An antibody Fv against a glutaredoxin from Dethiobacter alkaliphilus

The binder covered a largely acidic surface of Dethiobacter alkaliphilus glutaredoxin, made up of one helix, nearby loops and parts of the adjacent strands. Every structure and every effect on binding described here came from a prediction model, and none was measured.

Target sequence: MQDVELYTTHSCTYCLRVKEFLSERRVDFVEYNVEDDEEARERMVDLSSHTTVPTIVVGDEVVVGFDPKRLAKLLPGKRP

Starting heavy and light variable domains: VH: EVQLVESGGGLVQPGGSLRLSCAASGYTSSRYSANWVRQAPGKGLEWMGWISTIGGKAIYADSVKGRFTFSLDTSKSTAYLQMNSLRAEDTAVYYCARKYVYEPTGYWGQGTLVTVSS VL: DIQMTQSPSSLSASVGDRVTITCKASQNIDKSLAWYQQKPGKAPKALIYSASNLQSGVPYRFSGSGSGTDFTLTISSLQPEDFATYYCQQRYSFPRTFGQGTKVEIK

Here is the predicted structure of the unmutated complex.
């Protein structure tokens, strides 16, 4: 089981696409809304060096933005 | 009880090189970043850059970009700072500050003095 | 880059005085500000994170406030061990810049 974290804001279209991608593959994740959680925002910046959402953490890997090809590669054996 | 120990400082001539180490003990987690901060004698703190175990990314301040290289050896819980083409203005105490991803603040070492002088 | 400007650069105060130090960011940093104390010959020590949260083990006479661009560190009753230089640092984005420091001297 891989640890998956998703960093979002309230009105984030690509964050919704990431949630759809993960839901289709039955991947559990923890969501942090960085508008409401200042420590999570700093953590996101520490993890990625960017301030951009969505940001997804899969184990030791960080994906900035919606990148379905990279997410699929990091989650092998997970299928829609 | 995390302790950070910087080492590798000393006297070096302009144009020379040094490698600093920052070793951690007491707590082992694979998810952290190392920040390098220096302080010239009688001056304030200068953030020099950052390197993370997550994603393998490093960010450098403009003042050191191209001359300094950060690296990590996660098996030894150690961060390295390779300094090249040293100048007199690089004379400072060099601190490492480690932040574990899920902790709100970081840990500081005691610093190591680098003196660049003819 | 986000510039951090502290005021004053130095001050002298008596034991028991209320001391305030301000830090102004050149752009909005929400509450992503830390305060550090540094005594001569020592490494910096974290006092405050996220503008107002007191670090564990730090005396309650220290407090922080502010959001956006204007921040304050307050020492409610200055003690002899509070002779130090204080730095703010924005942690909103890279580079995570420091203020120039405020030296507090005991009268």
């Amino acid at each position: 089981m891989q640890d998956v974290e998703l960093y979002t804001t309230h009105s984030c279209t690509y964050c919704l696409r990431v949630k759809e991608f993960l839901s289709e593959r039955r991947v559990d994740f923890v969501e942090y809304n960085v508008e409401d959680d200042e420590e999570a925002r700093e953590r996101m910046v520490d993890l990625s060096s960017h301030t951009t959402v969505p940001t997804i953490v899969v184990g030791d890997e960080v994906v900035v933005g919606f990148d379905p090809k990279r997410l699929a590669k990091l989650l092998p054996g997970k299928r829609p | 009880e995390v302790q950070l120990v910087e080492s590798g400082g000393g006297l070096v001539q302009p144009g020379g090189s040094l490698r600093l180490s920052c070793a951690a003990s007491g707590y082992t987690s694979s998810r952290y970043s190392a920040n390098w901060v220096r302080q010239a004698p009688g001056k304030g703190l200068e953030w020099m850059g950052w390197i993370s175990t997550i994603g393998g990314k490093a960010i450098y301040a403009d003042s050191v970009k191209g001359r300094f290289t950060f690296s990590l050896d996660t098996s030894k819980s150690t961060a390295y700072l390779q300094m090249n083409s040293l100048r007199a203005e690089d004379t400072a105490v060099y601190y490492c500050a480690r932040k574990y991803v899920y902790e709100p603040t970081g840990y500081w070492g005691q610093g190591t003095l680098v003196t660049v002088s003819s | 880059d986000i510039q951090m400007t502290q005021s004053p650069s130095s001050l002298s105060a008596s034991v028991g005085d209320r001391v305030t130090i301000t830090c102004k960011a050149s752009q909005n940093i929400d509450k992503s500000l830390a305060w550090y104390q540094q005594k001569p010959g020592k490494a910096p020590k974290a006092l405050i994170y996220s503008a107002s949260n007191l670090q564990s083990g730090v005396p309650y006479r220290f407090s922080g406030s502010g959001s956006g661009t204007d921040f304050t560190l307050t020492i409610s009753s200055l003690q002899p061990e509070d002779f130090a230089t204080y730095y703010c640092q924005q942690r909103y984005s890279f580079p995570r810049t420091f203020g120039q420091g405020t030296k507090v001297e005991i009268k």

Residues are numbered sequentially along each chain, without an antibody numbering scheme. The target helix displayed Glu38, Glu39, Glu42 and Asp46 among Arg41, Arg43, Val45 and Leu47. Ser49 and Thr51 followed in a loop, while Glu5, Gly59, Asp60 and Val62 lay to one side. Each mutant was compared with the parent, meaning the best design up to that point.

Light R91M, in CDR-L3, ranked far lower than the parent. Arg91 had lain against target Glu42 and formed a salt bridge with it, whereas methionine only grazed Glu42 and Val45. Heavy Lys99 also lost its salt bridge to target Asp46, and new hydrogen bonds to both acids did not compensate. Methionine is long and flexible but uncharged, so the missing charge was a likely cause.

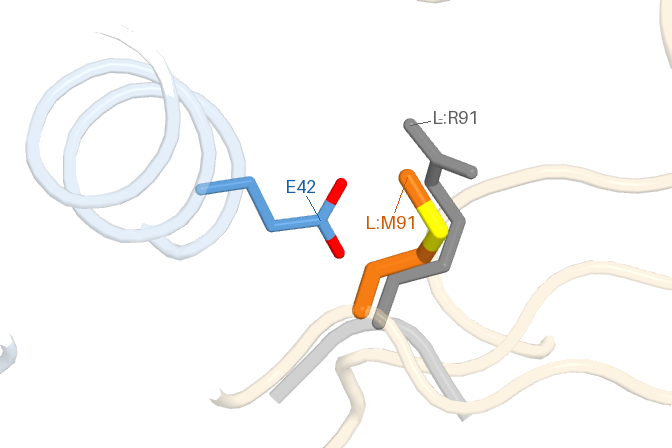
Light R91M beside target Glu42, with the old side chain in gray, the new one in orange and target residues in blue. Only one of the repeated predictions is pictured each time, with dashes for its possible hydrogen bonds; the text counts only contacts that most of the models share.

Light Y49Q, a framework mutation, came out level with the parent. The tyrosine had only brushed target Glu39, and glutamine found no lasting contact. Heavy Lys99 switched its salt bridge from target Asp46 to Glu42, among other small rearrangements. The ring apparently contributed little, and the mutation was not kept.

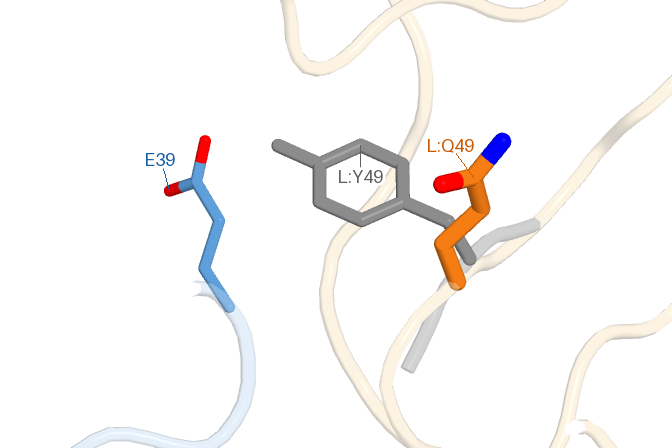
Light Y49Q with target Glu39.

With light K31R, in CDR-L1, the ranking was essentially unchanged. Lysine and arginine both rested against target Glu38. The exchange preserved a long, positive side chain beside an acid, and arginine gained no new interaction, so lysine stayed.

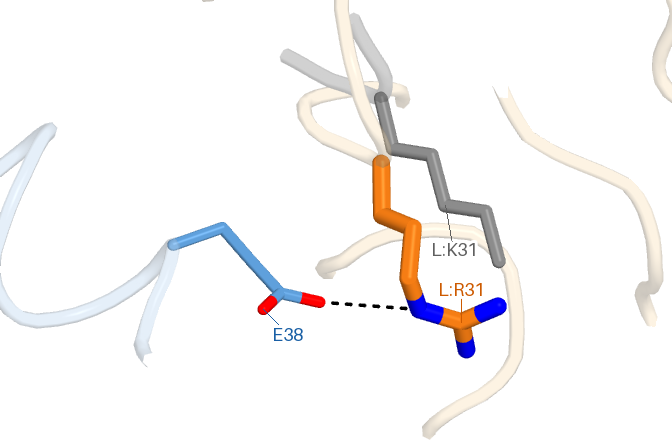
Light K31R next to target Glu38.

Light F94I was predicted to weaken binding. The CDR-L3 phenylalanine had covered target Val45 and Ser49, but isoleucine reached only Val45, and heavy Ile54 lost touch with target Val62. Both side chains are hydrophobic, which suggested that the reach and flat shape of the ring mattered here.

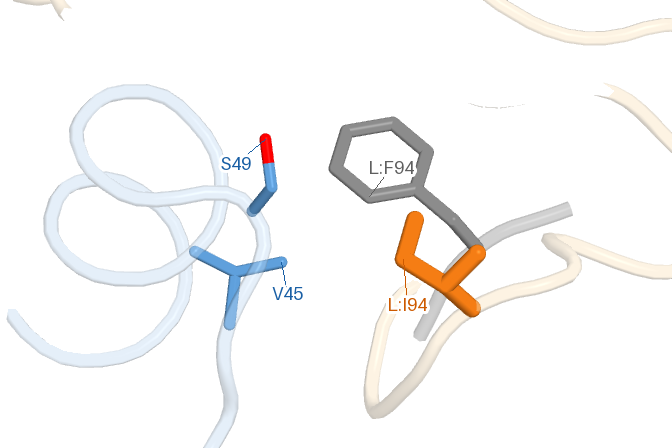
Light F94I with target Val45 and Ser49.

Heavy R31A came out far behind in the prediction. This CDR-H1 arginine had donated a hydrogen bond to the backbone of target Gly59, near several acidic side chains. With alanine, the model could not place the antibody reliably, so individual contacts could not be compared. The arginine may have anchored this side of the interface.

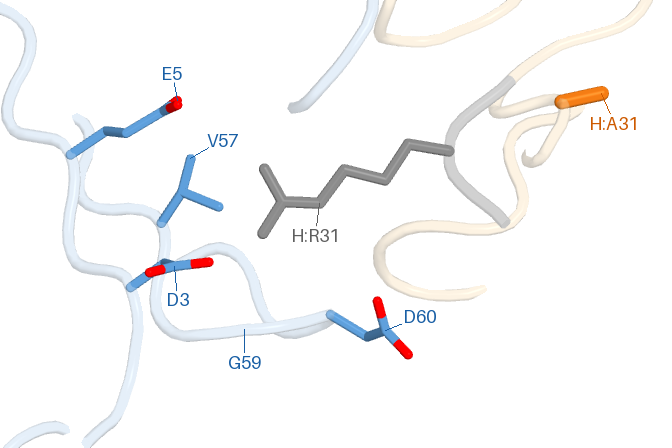
Heavy R31A laid onto the parent's pose, with target Asp3, Glu5, Val57, Gly59 and Asp60.

Heavy Y102D, in CDR-H3, ranked lower. Tyr102 had hydrogen-bonded to target Glu5 and leaned on both Glu5 and Arg43. Aspartate held no consistent contact, and the contact between heavy Ile54 and target Val62 disappeared. The short side chain probably could not span the gap, and its charge was a poor match for Glu5.

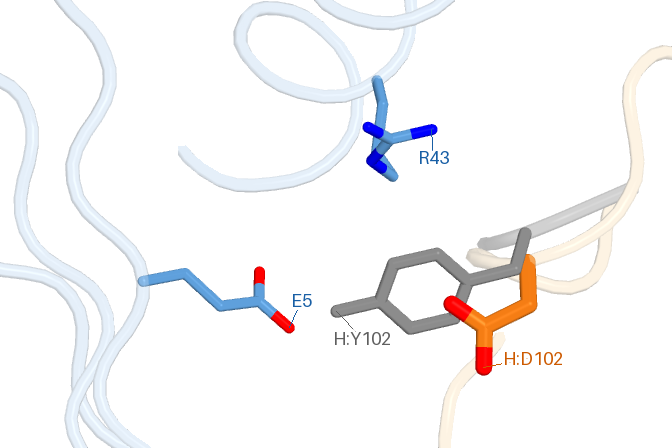
Heavy Y102D with target Glu5 and Arg43.

Heavy Y102N also fell behind the parent. Asparagine merely skimmed target Arg43 and made no hydrogen bond to Glu5. Since a neutral replacement lost ground too, charge repulsion could not be the whole explanation at this position. More likely, tyrosine supplied both a broad ring and a hydroxyl held far enough out to meet the acid.

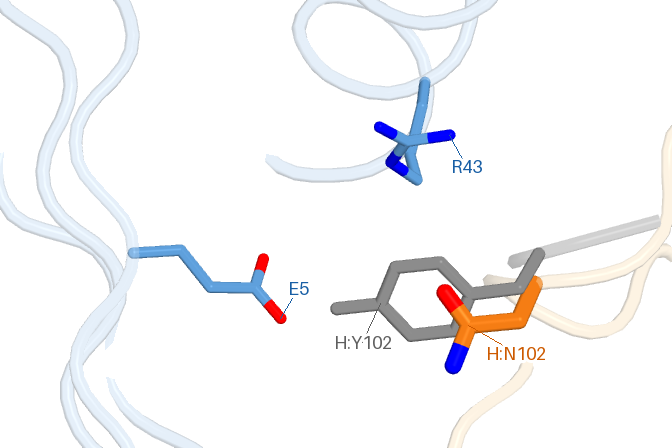
Heavy Y102N with target Glu5 and Arg43.

Heavy K99R, in CDR-H3, made no clear difference to the ranking. Lysine had paired with target Asp46, while arginine settled against Glu42 and formed its salt bridge there. Heavy Ser33 and Trp50 picked up hydrogen bonds to Asp46, but packing against target Arg43, Val45 and Val62 was reduced. These changes seemed to cancel, and the parent was retained.

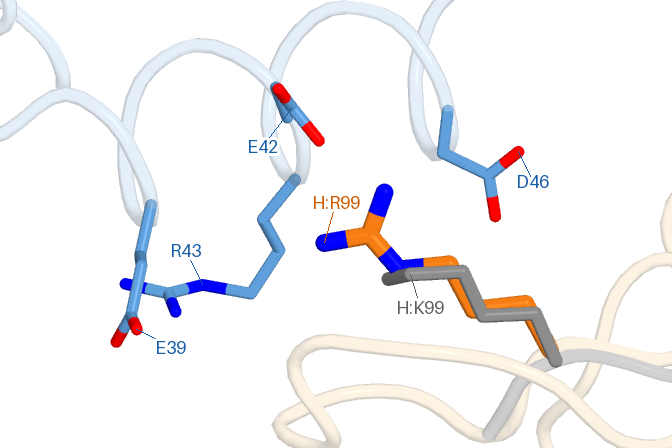
Heavy K99R among target Glu39, Glu42, Arg43 and Asp46.

Heavy R31H was predicted to weaken binding greatly. Histidine lost the hydrogen bond to the backbone of target Gly59 and made only glancing contact with Leu47, Gly59 and Asp60. The antibody shifted, and light Phe94 left target Ser49. Histidine is shorter than arginine and mostly neutral, so, together with the alanine result, this pointed to a need for length, positive charge or both.

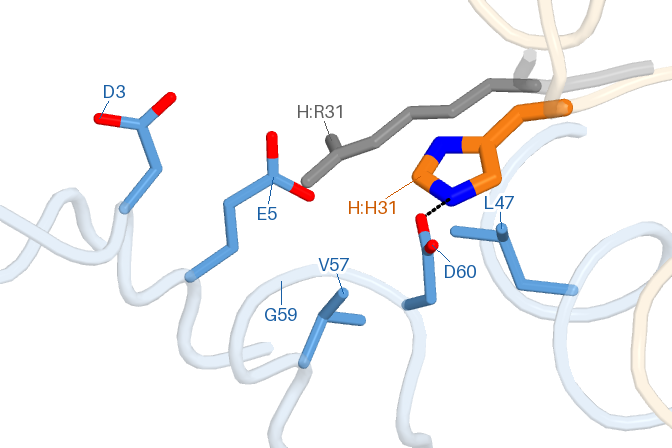
Heavy R31H with target Asp3, Glu5, Leu47, Val57, Gly59 and Asp60.

Heavy S52N, in CDR-H2, ranked higher and became the new parent. Serine had scarcely reached target Asp46, whereas asparagine hydrogen-bonded to its backbone. Heavy Trp50 also gained a hydrogen bond to Asp46 and heavy Lys99 moved against target Glu42, although light Phe94 lost contact with Ser49. Backbone carbonyls near the end of a helix often lack partners within it, and the longer amide side chain plausibly supplied one.

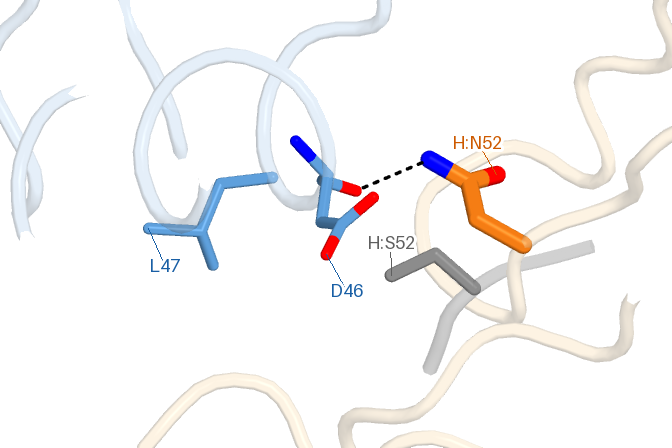
Heavy S52N beside target Asp46 and Leu47.

Heavy V101L came out ahead in the prediction and was carried forward alongside S52N. In CDR-H3, valine had contacted target Arg43 and Leu47, and leucine extended this to Asp46. Heavy Asn52 gained a hydrogen bond to the backbone of Leu47, light Phe94 returned to target Ser49, and light Asp30 no longer sat close to the like charge of target Glu38. Heavy Lys99 lost its contacts with Glu42 and Asp46. The benefit may have come from the way the surrounding interface settled as much as from leucine itself.

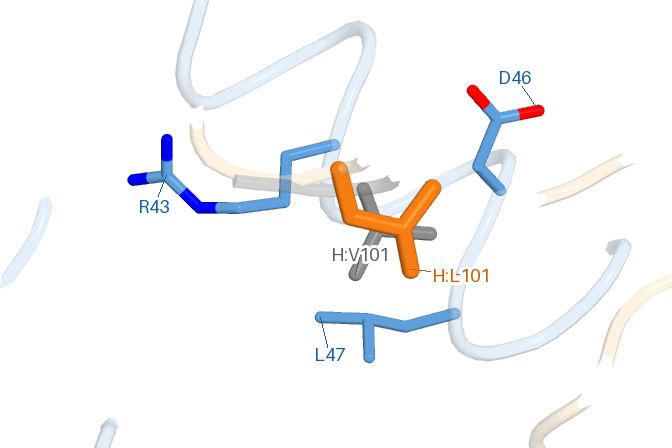
Heavy V101L with target Arg43, Asp46 and Leu47.

Light S93I, in CDR-L3, ranked about the same as this parent and was not adopted. Serine and isoleucine each made only marginal contact with target Thr51. A larger hydrophobic side chain presumably offers little when there is no surface against which to bury it.

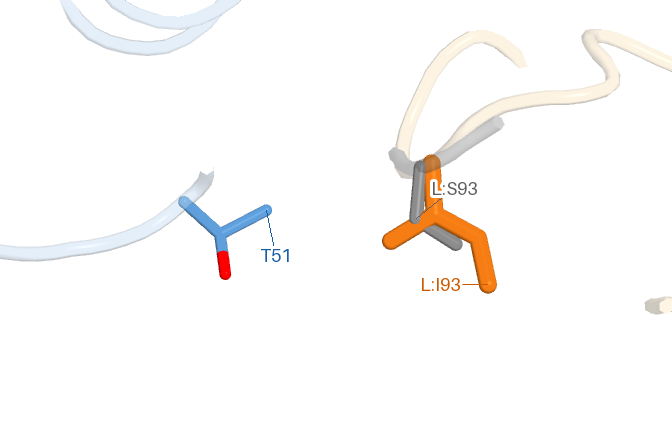
Light S93I near target Thr51.

For heavy S33V, in CDR-H1, the model predicted weaker binding. Valine pressed against target Asp46, which serine had only just reached, and heavy Trp50 lost its hydrogen bond to that residue. Closer contact was therefore no advantage in itself. A nonpolar branch probably crowded a carboxylate that was better served by polar neighbours.

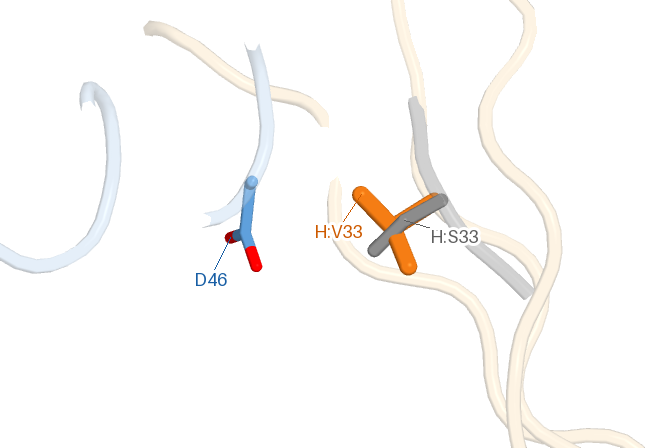
Heavy S33V beside target Asp46.

Heavy Y100D left the ranking much where it was. Neither tyrosine nor aspartate at this CDR-H3 position made sustained contact with the target, which probably explained why so large a chemical change was tolerated. The parent kept its tyrosine.

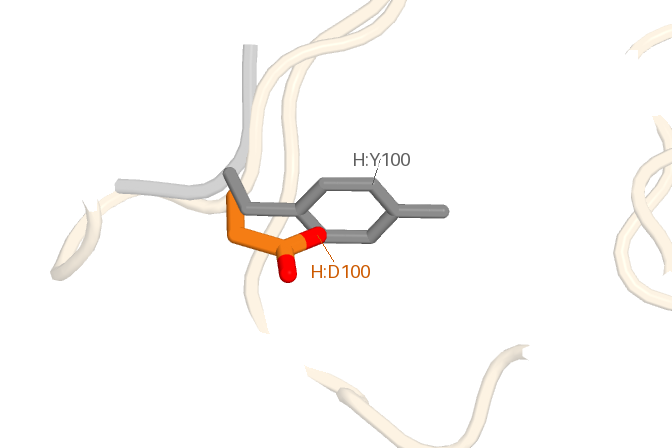
Heavy Y100D, with no target residue close enough to be drawn.

Heavy L101T came out roughly even with the parent, so leucine remained. Threonine kept the contacts with target Arg43 and Leu47 but not with Asp46. Heavy Ser33 and Trp50 made new hydrogen bonds to Asp46 and heavy Ile54 met target Asp60, while heavy Asn52 lost its bond to Leu47 and light Tyr49 and Ser50 drew away from target Glu39 and Glu38. Threonine is about the size of valine, so bulk alone could not account for leucine's earlier gain, and the contacts did not fully explain the pattern.

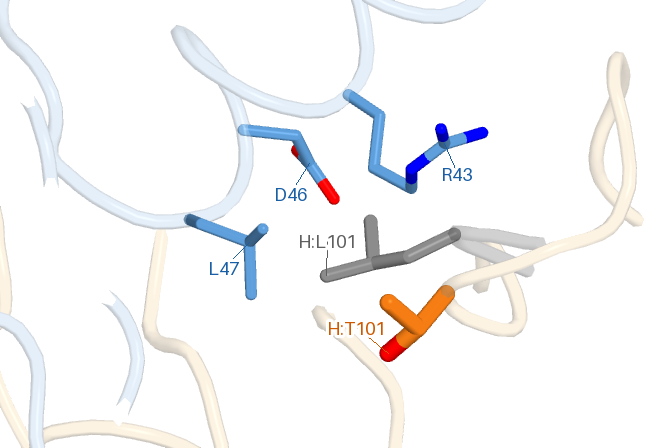
Heavy L101T with target Arg43, Asp46 and Leu47.

Heavy I54F, in CDR-H2, was predicted neither to strengthen nor to weaken binding appreciably, and was set aside. In the current parent, isoleucine lay only loosely against target Leu47, Asp60 and Val62, and phenylalanine made fuller contact with them. However, light Asp30 again came close to target Glu38, and that repulsion may have offset the added packing.

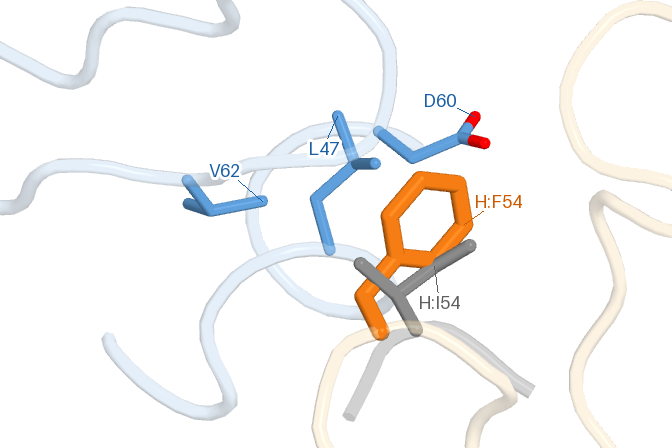
Heavy I54F with target Leu47, Asp60 and Val62.

Light R91Y ranked far below the parent. The arginine had still been nestled against target Glu42 in a salt bridge, and with tyrosine the model found no dependable placement for the antibody. As with methionine, a large neutral side chain did not substitute, which supported the inference that Glu42 needed a positive partner here.

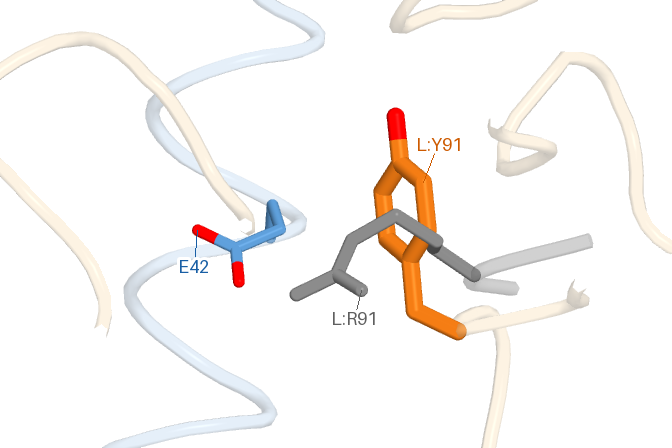
Light R91Y with target Glu42.

The best design overall was heavy S52N/V101L, with the light chain unchanged. It ranked far higher than the starting design, and its interface was predicted with confidence.

Final sequences: VH: EVQLVESGGGLVQPGGSLRLSCAASGYTSSRYSANWVRQAPGKGLEWMGWINTIGGKAIYADSVKGRFTFSLDTSKSTAYLQMNSLRAEDTAVYYCARKYLYEPTGYWGQGTLVTVSS VL: DIQMTQSPSSLSASVGDRVTITCKASQNIDKSLAWYQQKPGKAPKALIYSASNLQSGVPYRFSGSGSGTDFTLTISSLQPEDFATYYCQQRYSFPRTFGQGTKVEIK

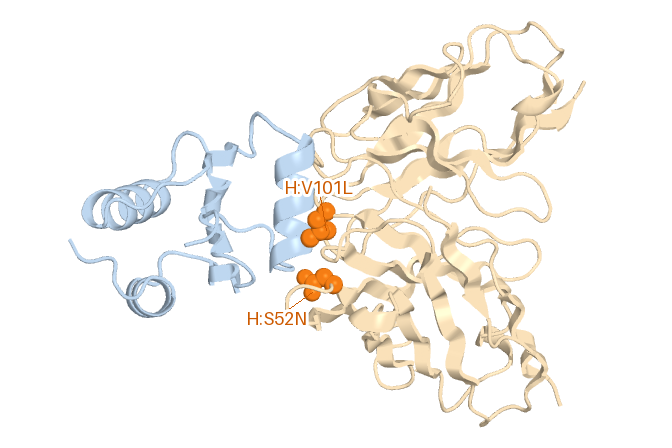
The whole final complex, with the target in pale blue, the binder in pale orange and the side chains that differ from the start as orange spheres.

On this target, the predictions favored arginine at light 91, paired with target Glu42, and at heavy 31, which in the final model bonded to the Gly59 backbone and formed a salt bridge with Asp60. They favored aromatic rings at heavy 102, where tyrosine met target Glu5 and Arg43, and at light 94, where phenylalanine covered Val45 and Ser49. Around target Asp46 and Leu47, they preferred an asparagine at heavy 52 to reach the backbone, a small polar serine at heavy 33, and leucine at heavy 101, though threonine did about as well there. Heavy Trp50 and light Arg96 also engaged Asp46, and light Tyr92 engaged Arg41, but these were never varied.

The changes to avoid, according to the predictions, were replacing either key arginine, shrinking either of those rings, and putting a nonpolar branch at heavy 33 against Asp46. The substitutions tried at light 31, 49 and 93 and at heavy 54, 99 and 100 made little predicted difference.